The target was septation protein SpoVG from Ruminococcus gnavus, possibly a single domain of it, and the binder was a 114-residue nanobody. Residues are numbered sequentially along each chain, not by an antibody scheme.

Target sequence: MNQEIRKEIIKDLELPEIVVQSMSLFPVQPKKTVSIVGIATVEVCGLTIKGVTVKQGQDGLFCNLPQYYSEKDGYRDVVRPTSKRIREAISEAVLQEYKVQKNRRWKT

Starting nanobody: QVQLQESGGGLVQAGGSLRLSCAASGSSIKDEPVGWYRQAPGKQREFVAISFEVFFEFAGSVKGRFTISRDNAKNTVYLQMNSLEPEDTAVYYCNVPGKDENYWGQGTQVTVSA

A model of the two together, with the target as the first chain:
């Protein structure tokens, strides 16, 4: 198998399974300001990532990976995806789960 | 099943400080996210702060003035409010998400005079 074919196969296999293990829902806020509407725990590659947030902004929902705060440095990422594909996969999984749970919570 | 009760509100002059407490009973909240919200007369309830694990987030309008701490032995979360301004006047609520519903306290009134 030549080098280019192997790289293409590895590239396709780089997307791990992403499982939203749990999610906590917070009240929806007016869209005037960014607010946290959910917090998720996500499993990726046998690791648990806590503190993944769902936020409501002016242009809709978005997902943030966990950050820490220090007075010296401000907010800094605790988890950094190694590719745009992985970041988007995590965000899509979390946002999809949020929409399902939001509808269940507030649809009767 | 958790029951929440806020306390520590009152009347304070601008520039002053207050510490609110959110005491929980029925279940431990040590591993739960806890949110603070406020509602001024004639306005919708708005986000103030959230504590979860070792992380905290604050609304932009209170960032740098408010902090959160916990006392797990008392099953209580605190909101320290410094440099208070009249626009901070509201009823303050704490919130803990449950599996099927969110649990709210009854609220505590904070009034900041000019």
């Amino acid at each position: 198998m030549n080098q280019e074919i192997r790289k293409e196969i590895i590239k396709d296999l780089e997307l791990p399974e992403i499982v939203v293990q749990s999610m906590s829902l917070f009240p929806v806020q007016p869209k005037k300001t960014v607010s946290i509407v959910g917090i998720a725990t996500v499993e990726v590659c046998g690791l648990t990532i806590k503190g993944v947030t769902v936020k409501q902004g002016q242009d809709g929902l978005f997902c943030n990976l966990p950050q820490y705060y220090s007075e010296k440095d401000g907010y800094r990422d605790v988890v950094r995806p190694t590719s745009k594909r992985i970041r988007e996969a995590i965000s899509e999984a979390v946002l999809q789960e949020y929409k399902v749970q939001k509808n269940r919570r507030w649809k009767t | 099943q958790v029951q929440l009760q806020e306390s520590g509100g009152g009347l304070v002059q601008a520039g002053g400080s207050l510490r609110l407490s959110c005491a929980a009973s029925g279940s431990s909240i040590k591993d739960e996210p806890v949110g603070w919200y406020r509602q001024a007369p004639g306005k919708q309830r708005e986000f103030v702060a959230i504590s979860f694990e070792v992380f905290f987030e604050f609304a932009g309008s209170v960032k740098g003035r408010f902090t959160i701490s916990r006392d797990n032995a008392k099953n209580t979360v605190y909101l320290q409010m410094n440099s208070l301004e009249p626009e901070d006047t509201a009823v303050y609520y704490c919130n803990v998400p449950g599996k099927d519903e969110n649990y709210w306290g009854q609220g505590t009134q904070v009034t900041v005079s000019a």

The site spanned target strand residues including S24, F26, I36, I39 and K50, the loop around P27 and Q29, and a helix bearing R105. The binder's CDR2 lay over the strands, its framework met the loop, and CDR3 reached R105. Every structure and every effect on binding here came from computational prediction, not measurement. Each mutant was made from the best design up to that point, called the parent sequence.

After N95Y/D100N/E101P, the binder was predicted to bind about as before. The new Y95 packed against target F26 and P27 and hydrogen-bonded to the L25 backbone, a bond that binder N102 lost. Binder positions 98 and 100 also gave up backbone bonds to target R105. Gains and losses may have cancelled, and the parent sequence was kept.

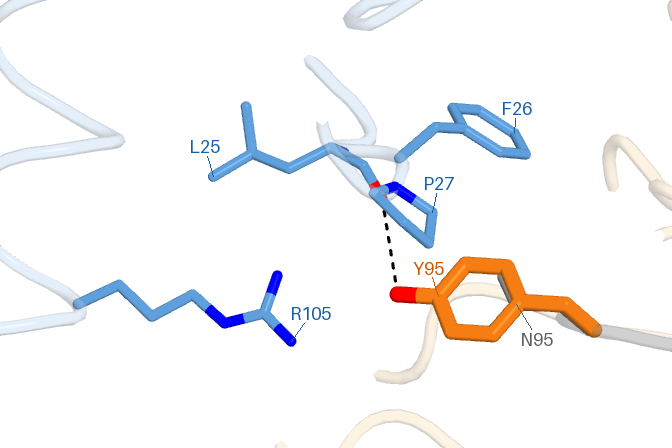
N95Y near target L25, F26 and P27, with the old side chain gray, the new one orange and target residues blue. In every panel, a dashed line is a polar contact in that particular model; the discussion ignores those that don't recur across predictions.

For the F55L mutant, computed binding was on par with the parent sequence. Binder F55 had rested on target P66 and Q67, whereas leucine touched G51 and P66. An aromatic ring seemed dispensable in this arrangement, but the substitution offered no clear gain and was not kept.

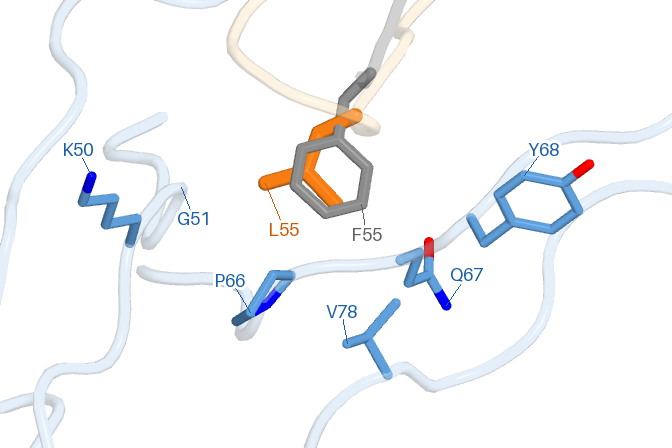
F55L beside target G51, P66 and Q67.

F52W/E53D/N102M was predicted to leave the binder holding the target far less tightly, and no reliable pose emerged. In the parent sequence, F52 covered target I39 and G51, E53 formed a salt bridge with K50, and N102 hydrogen-bonded to L25 and R105. A bulkier ring, a shorter acid or the loss of the amide could each have been responsible.

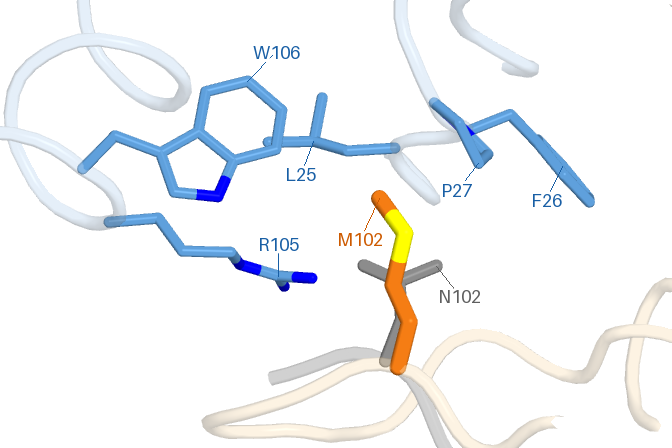
N102M near target L25, F26 and R105.

After I50F/F55L/E101Y, the binder was predicted to bind more loosely. Binder position 50 shifted from target F26 and I36 to I36 and I39, and binder Y37 also lost F26. L55 kept the old contacts, while Y101 only grazed the target. Since F55L alone had been neutral, poorer coverage of target F26 was a plausible cause.

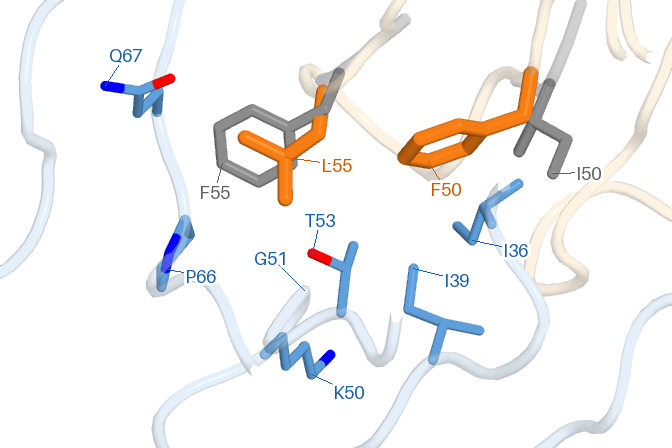
F55L and I50F with target I36, I39, P66 and Q67.

The F55A/F56E/N102H mutant had weaker predicted binding than the parent sequence. A55 retained only target P66, although E56 gained a backbone bond to Q67 and packing on Y68 and Y69. H102 kept the bond to target L25 and met F26 but lost R105. Binder P33, Y37 and I50 each shed packing on the central site, which the new contacts apparently did not repay.

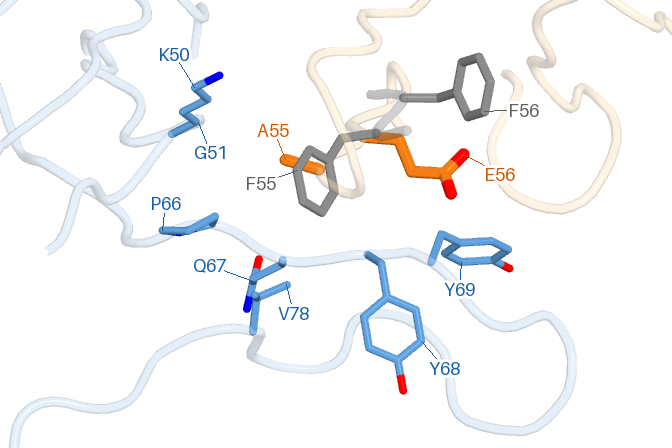
F55A and F56E near target P66, Q67, Y68 and Y69.

D31G/P97V/K99N was expected to loosen binding greatly, and the complex could not be modelled with confidence. Binder D31 had made no steady contact, but P97 had sat on target S24 and F26, and K99 had bonded to R105 through the backbone. Losing the rigid proline may have unsettled CDR3, though that substitution was not tested alone.

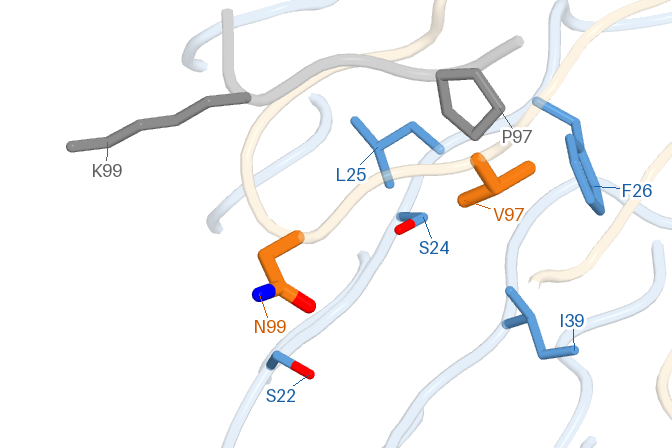
P97V and K99N near target S24, L25 and F26.

After F52W/F56Y/G98P, the binder was expected to bind far more loosely. W52 added target T53 to its packing, and Y56 reached Y69. However, P98 lost glycine's backbone bond to target R105, and binder N102 let go of both L25 and R105. Proline restricts the backbone and lacks an amide hydrogen, so it may have disrupted this part of CDR3.

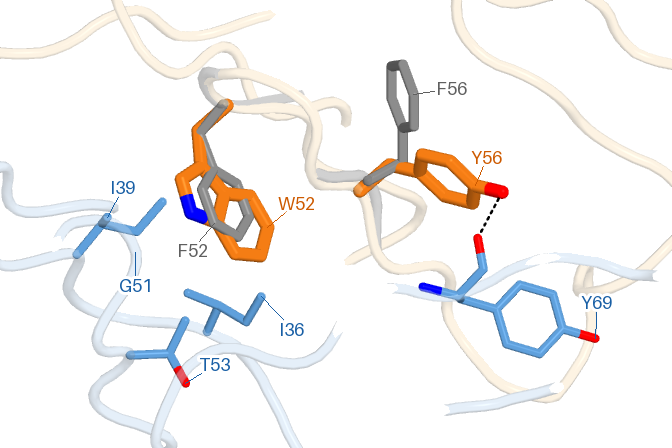
F52W and F56Y with target I39, G51, T53 and Y69.

For P97V/G98K/D100G, computed binding was far weaker than that of the parent sequence. V97 kept target F26 but lost S24, and K98 made no steady contact, while G100 preserved the backbone bond to R105. Binder Y37, F47 and F52 also lost packing. The binder's P97 and G98 may together have set a loop shape that seated the wider interface.

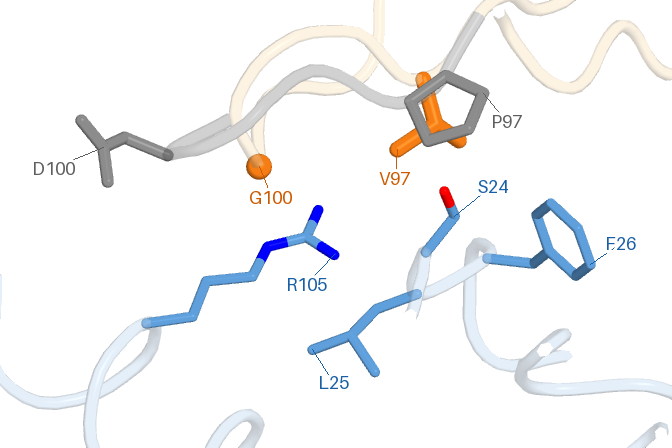
P97V and D100G with target S24, F26 and R105.

F52G/F55Y/E57F was predicted to leave the binder holding the target more tightly, and this mutant became the parent sequence. Binder position 52 lost its contacts with target I39 and G51, and Y55 moved from the P66 and Q67 region onto I39, K50 and G51. F57 traded a salt bridge with target K55 for broader packing on I36, I39 and T53. Glycine plausibly made room for both rings to cover this largely nonpolar patch, although the three substitutions were not separated. Binder V54 also gained target K50, while D100 lost its backbone bond to R105.

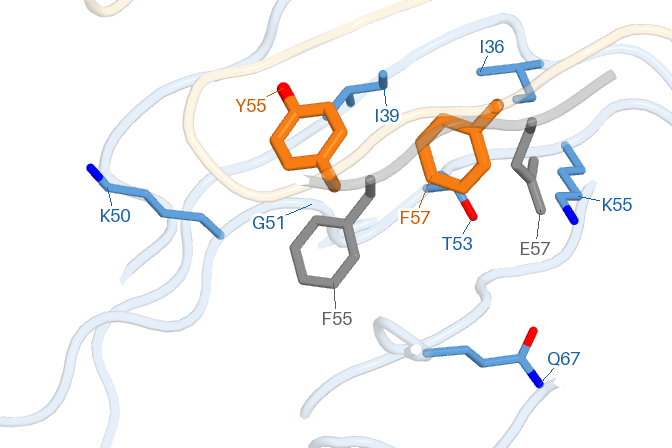
F55Y and E57F among target I36, I39, K50, G51, T53 and K55.

After G35R/Y55F/F57Y, predicted binding was far looser, with no dependable pose. Binder G35 had lain at the edge of target F26, where a large charged arginine might not fit. The other substitutions moved a hydroxyl from one ring to the other over target I39, so the cause remained unresolved.

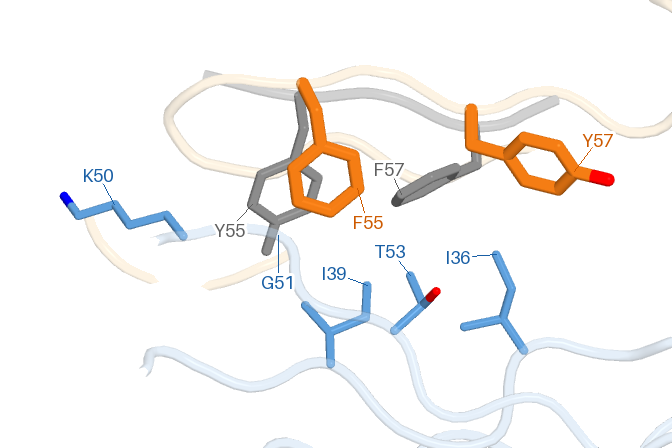
F57Y and Y55F, laid onto the earlier design's pose, with target I36, I39, K50, G51 and T53.

The single Y55F mutant was computed to bind more weakly than the parent sequence. Phenylalanine retained target I39 and G51 but lost K50, and binder F57 slipped off I39. Binder D100 regained its bond to target R105 without rescuing the result. The hydroxyl therefore seemed to help position the ring, although no hydrogen bond from it was identified.

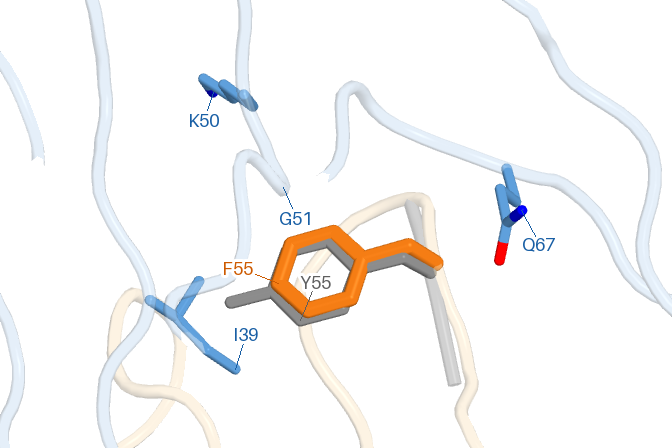
Y55F beside target I39, K50 and G51.

Y55S was expected to leave the binder holding the target less tightly. Serine kept none of tyrosine's steady contacts, and binder I50 and F57 both lost target I39. A hydroxyl without the ring appeared insufficient, perhaps because the ring also supported its neighbours.

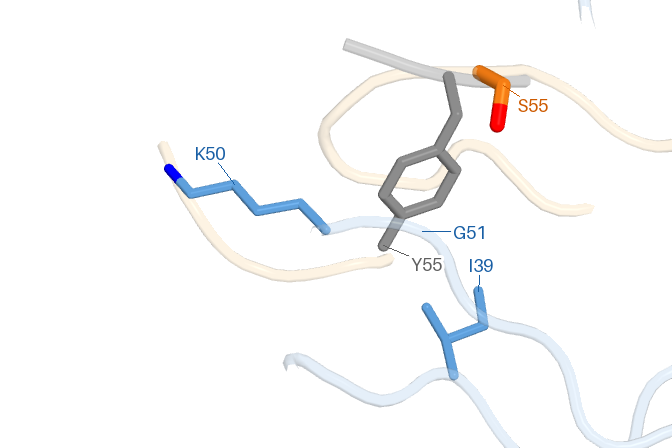
Y55S beside target I39, K50 and G51.

After Y55F/P97V/E101R, the binder was predicted to bind far more loosely, and its placement was uncertain. Y55F was already unfavourable alone. P97V again replaced the proline over target S24 and F26, while E101R put a positive charge near target R105, and either could have deepened the loss.

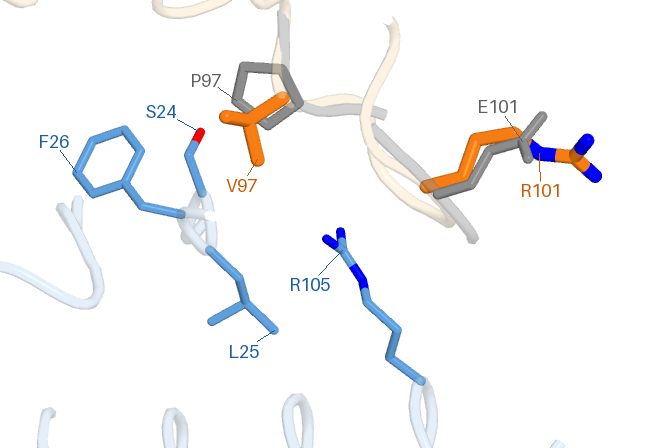
P97V and E101R near target S24, F26 and R105.

For I50Y/E53L/N102G, predicted binding fell far below that of the parent sequence, without a trustworthy pose. Binder I50 had bridged target F26, I36 and I39, where tyrosine may have been too bulky. The mutant also removed the acid paired with target K50 and the amide near L25 and R105, so no single substitution could be blamed.

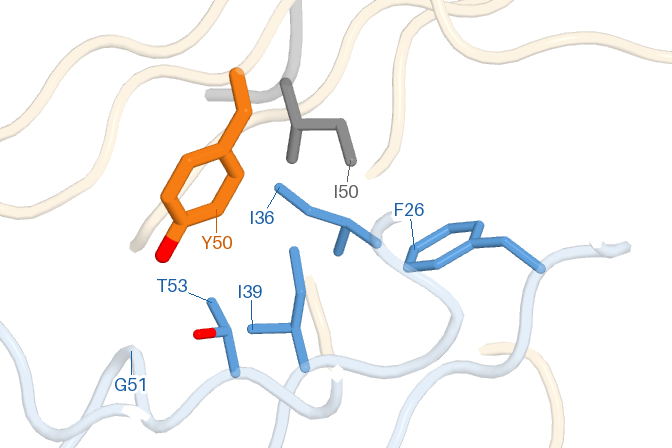
I50Y among target F26, I36 and I39.

I50P/F57Y/D100S greatly weakened the modelled binding, again leaving no credible pose. Proline could have distorted the binder strand at position 50, and Y57 would have brought a polar group toward target I36 and I39. Binder D100 had only brushed target R105, making its replacement a less obvious cause.

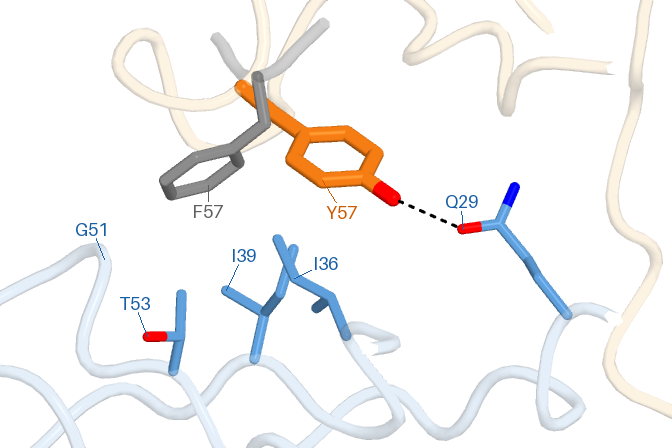
F57Y near target I36, I39 and T53.

After I50L, the binder was predicted to bind more loosely. Leucine still touched target F26 and I39 but no longer reached I36. Because the two side chains are equal in size and similarly hydrophobic, isoleucine's branching probably fitted this spot better.

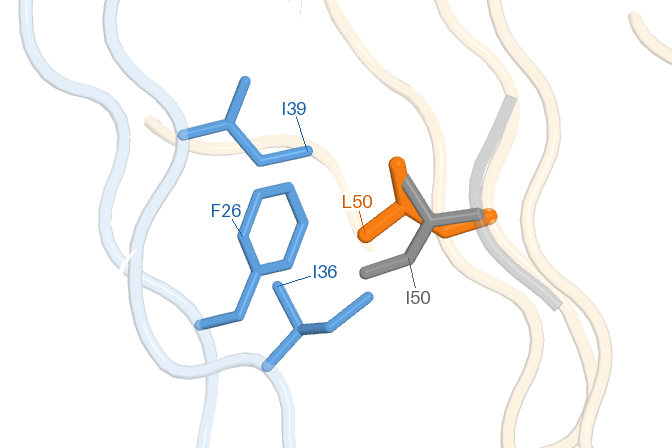
I50L with target F26, I36 and I39.

The Y55W mutant had far weaker computed binding than the parent sequence. Tryptophan stayed on target I39 and G51 but lost K50, as did binder V54, and the binder's E53 salt bridge to that lysine broke. Binder F57 also lost target I39. The larger ring seemed to displace the surrounding CDR2 residues.

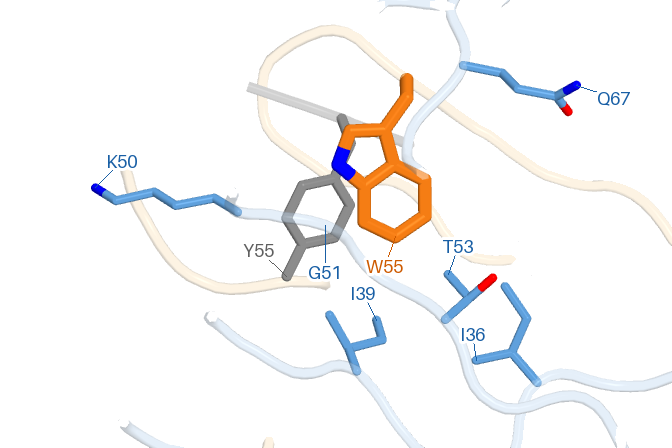
Y55W near target I39, K50 and G51.

E32V was predicted to leave the binder holding the target more tightly, and it was carried forward. Binder E32 had only skimmed target S24, and valine made no steady contact, so direct contacts did not explain the gain. Removing an unpaired charge beside the interface was one possibility.

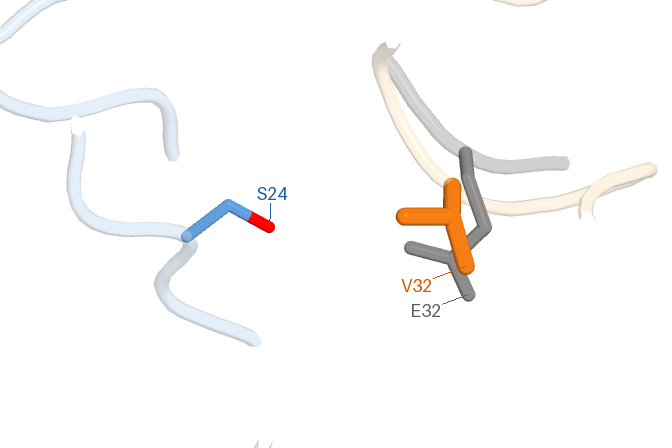
E32V near target S24.

The best design overall was E32V/F52G/F55Y/E57F. It had a confidently modelled interface and was predicted to bind far better than the starting nanobody.

Final nanobody: QVQLQESGGGLVQAGGSLRLSCAASGSSIKDVPVGWYRQAPGKQREFVAISGEVYFFFAGSVKGRFTISRDNAKNTVYLQMNSLEPEDTAVYYCNVPGKDENYWGQGTQVTVSA

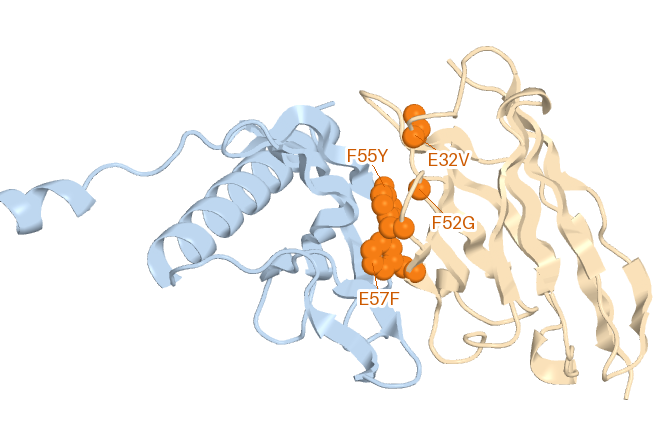
The whole final complex, with the target pale blue, the binder pale orange and side chains differing from the start as orange spheres.

The predictions favored close nonpolar coverage of target F26, I36 and I39. On the binder, that meant isoleucine at 50, tyrosine at 55 and phenylalanine at 57, accompanied by glycine at 52, with P33, Y37 and P97 surrounding target F26. Framework F47 and W104 met target Q29 and P27, and valine was preferred to glutamate at binder position 32.

Polar contacts bordered this core in the final model. Binder E53 paired with target K50, G98 and N102 hydrogen-bonded to target R105, N102 also held the L25 backbone, and K99 and D100 engaged target R104. The clearest substitutions to avoid were leucine at binder position 50 and, in the remodelled CDR2, phenylalanine, serine or especially tryptophan at 55. Every mutant that replaced binder P97, G98 or E53 was predicted to bind far worse, though always alongside other substitutions, so the predictions favored keeping them with less certainty about each one's role.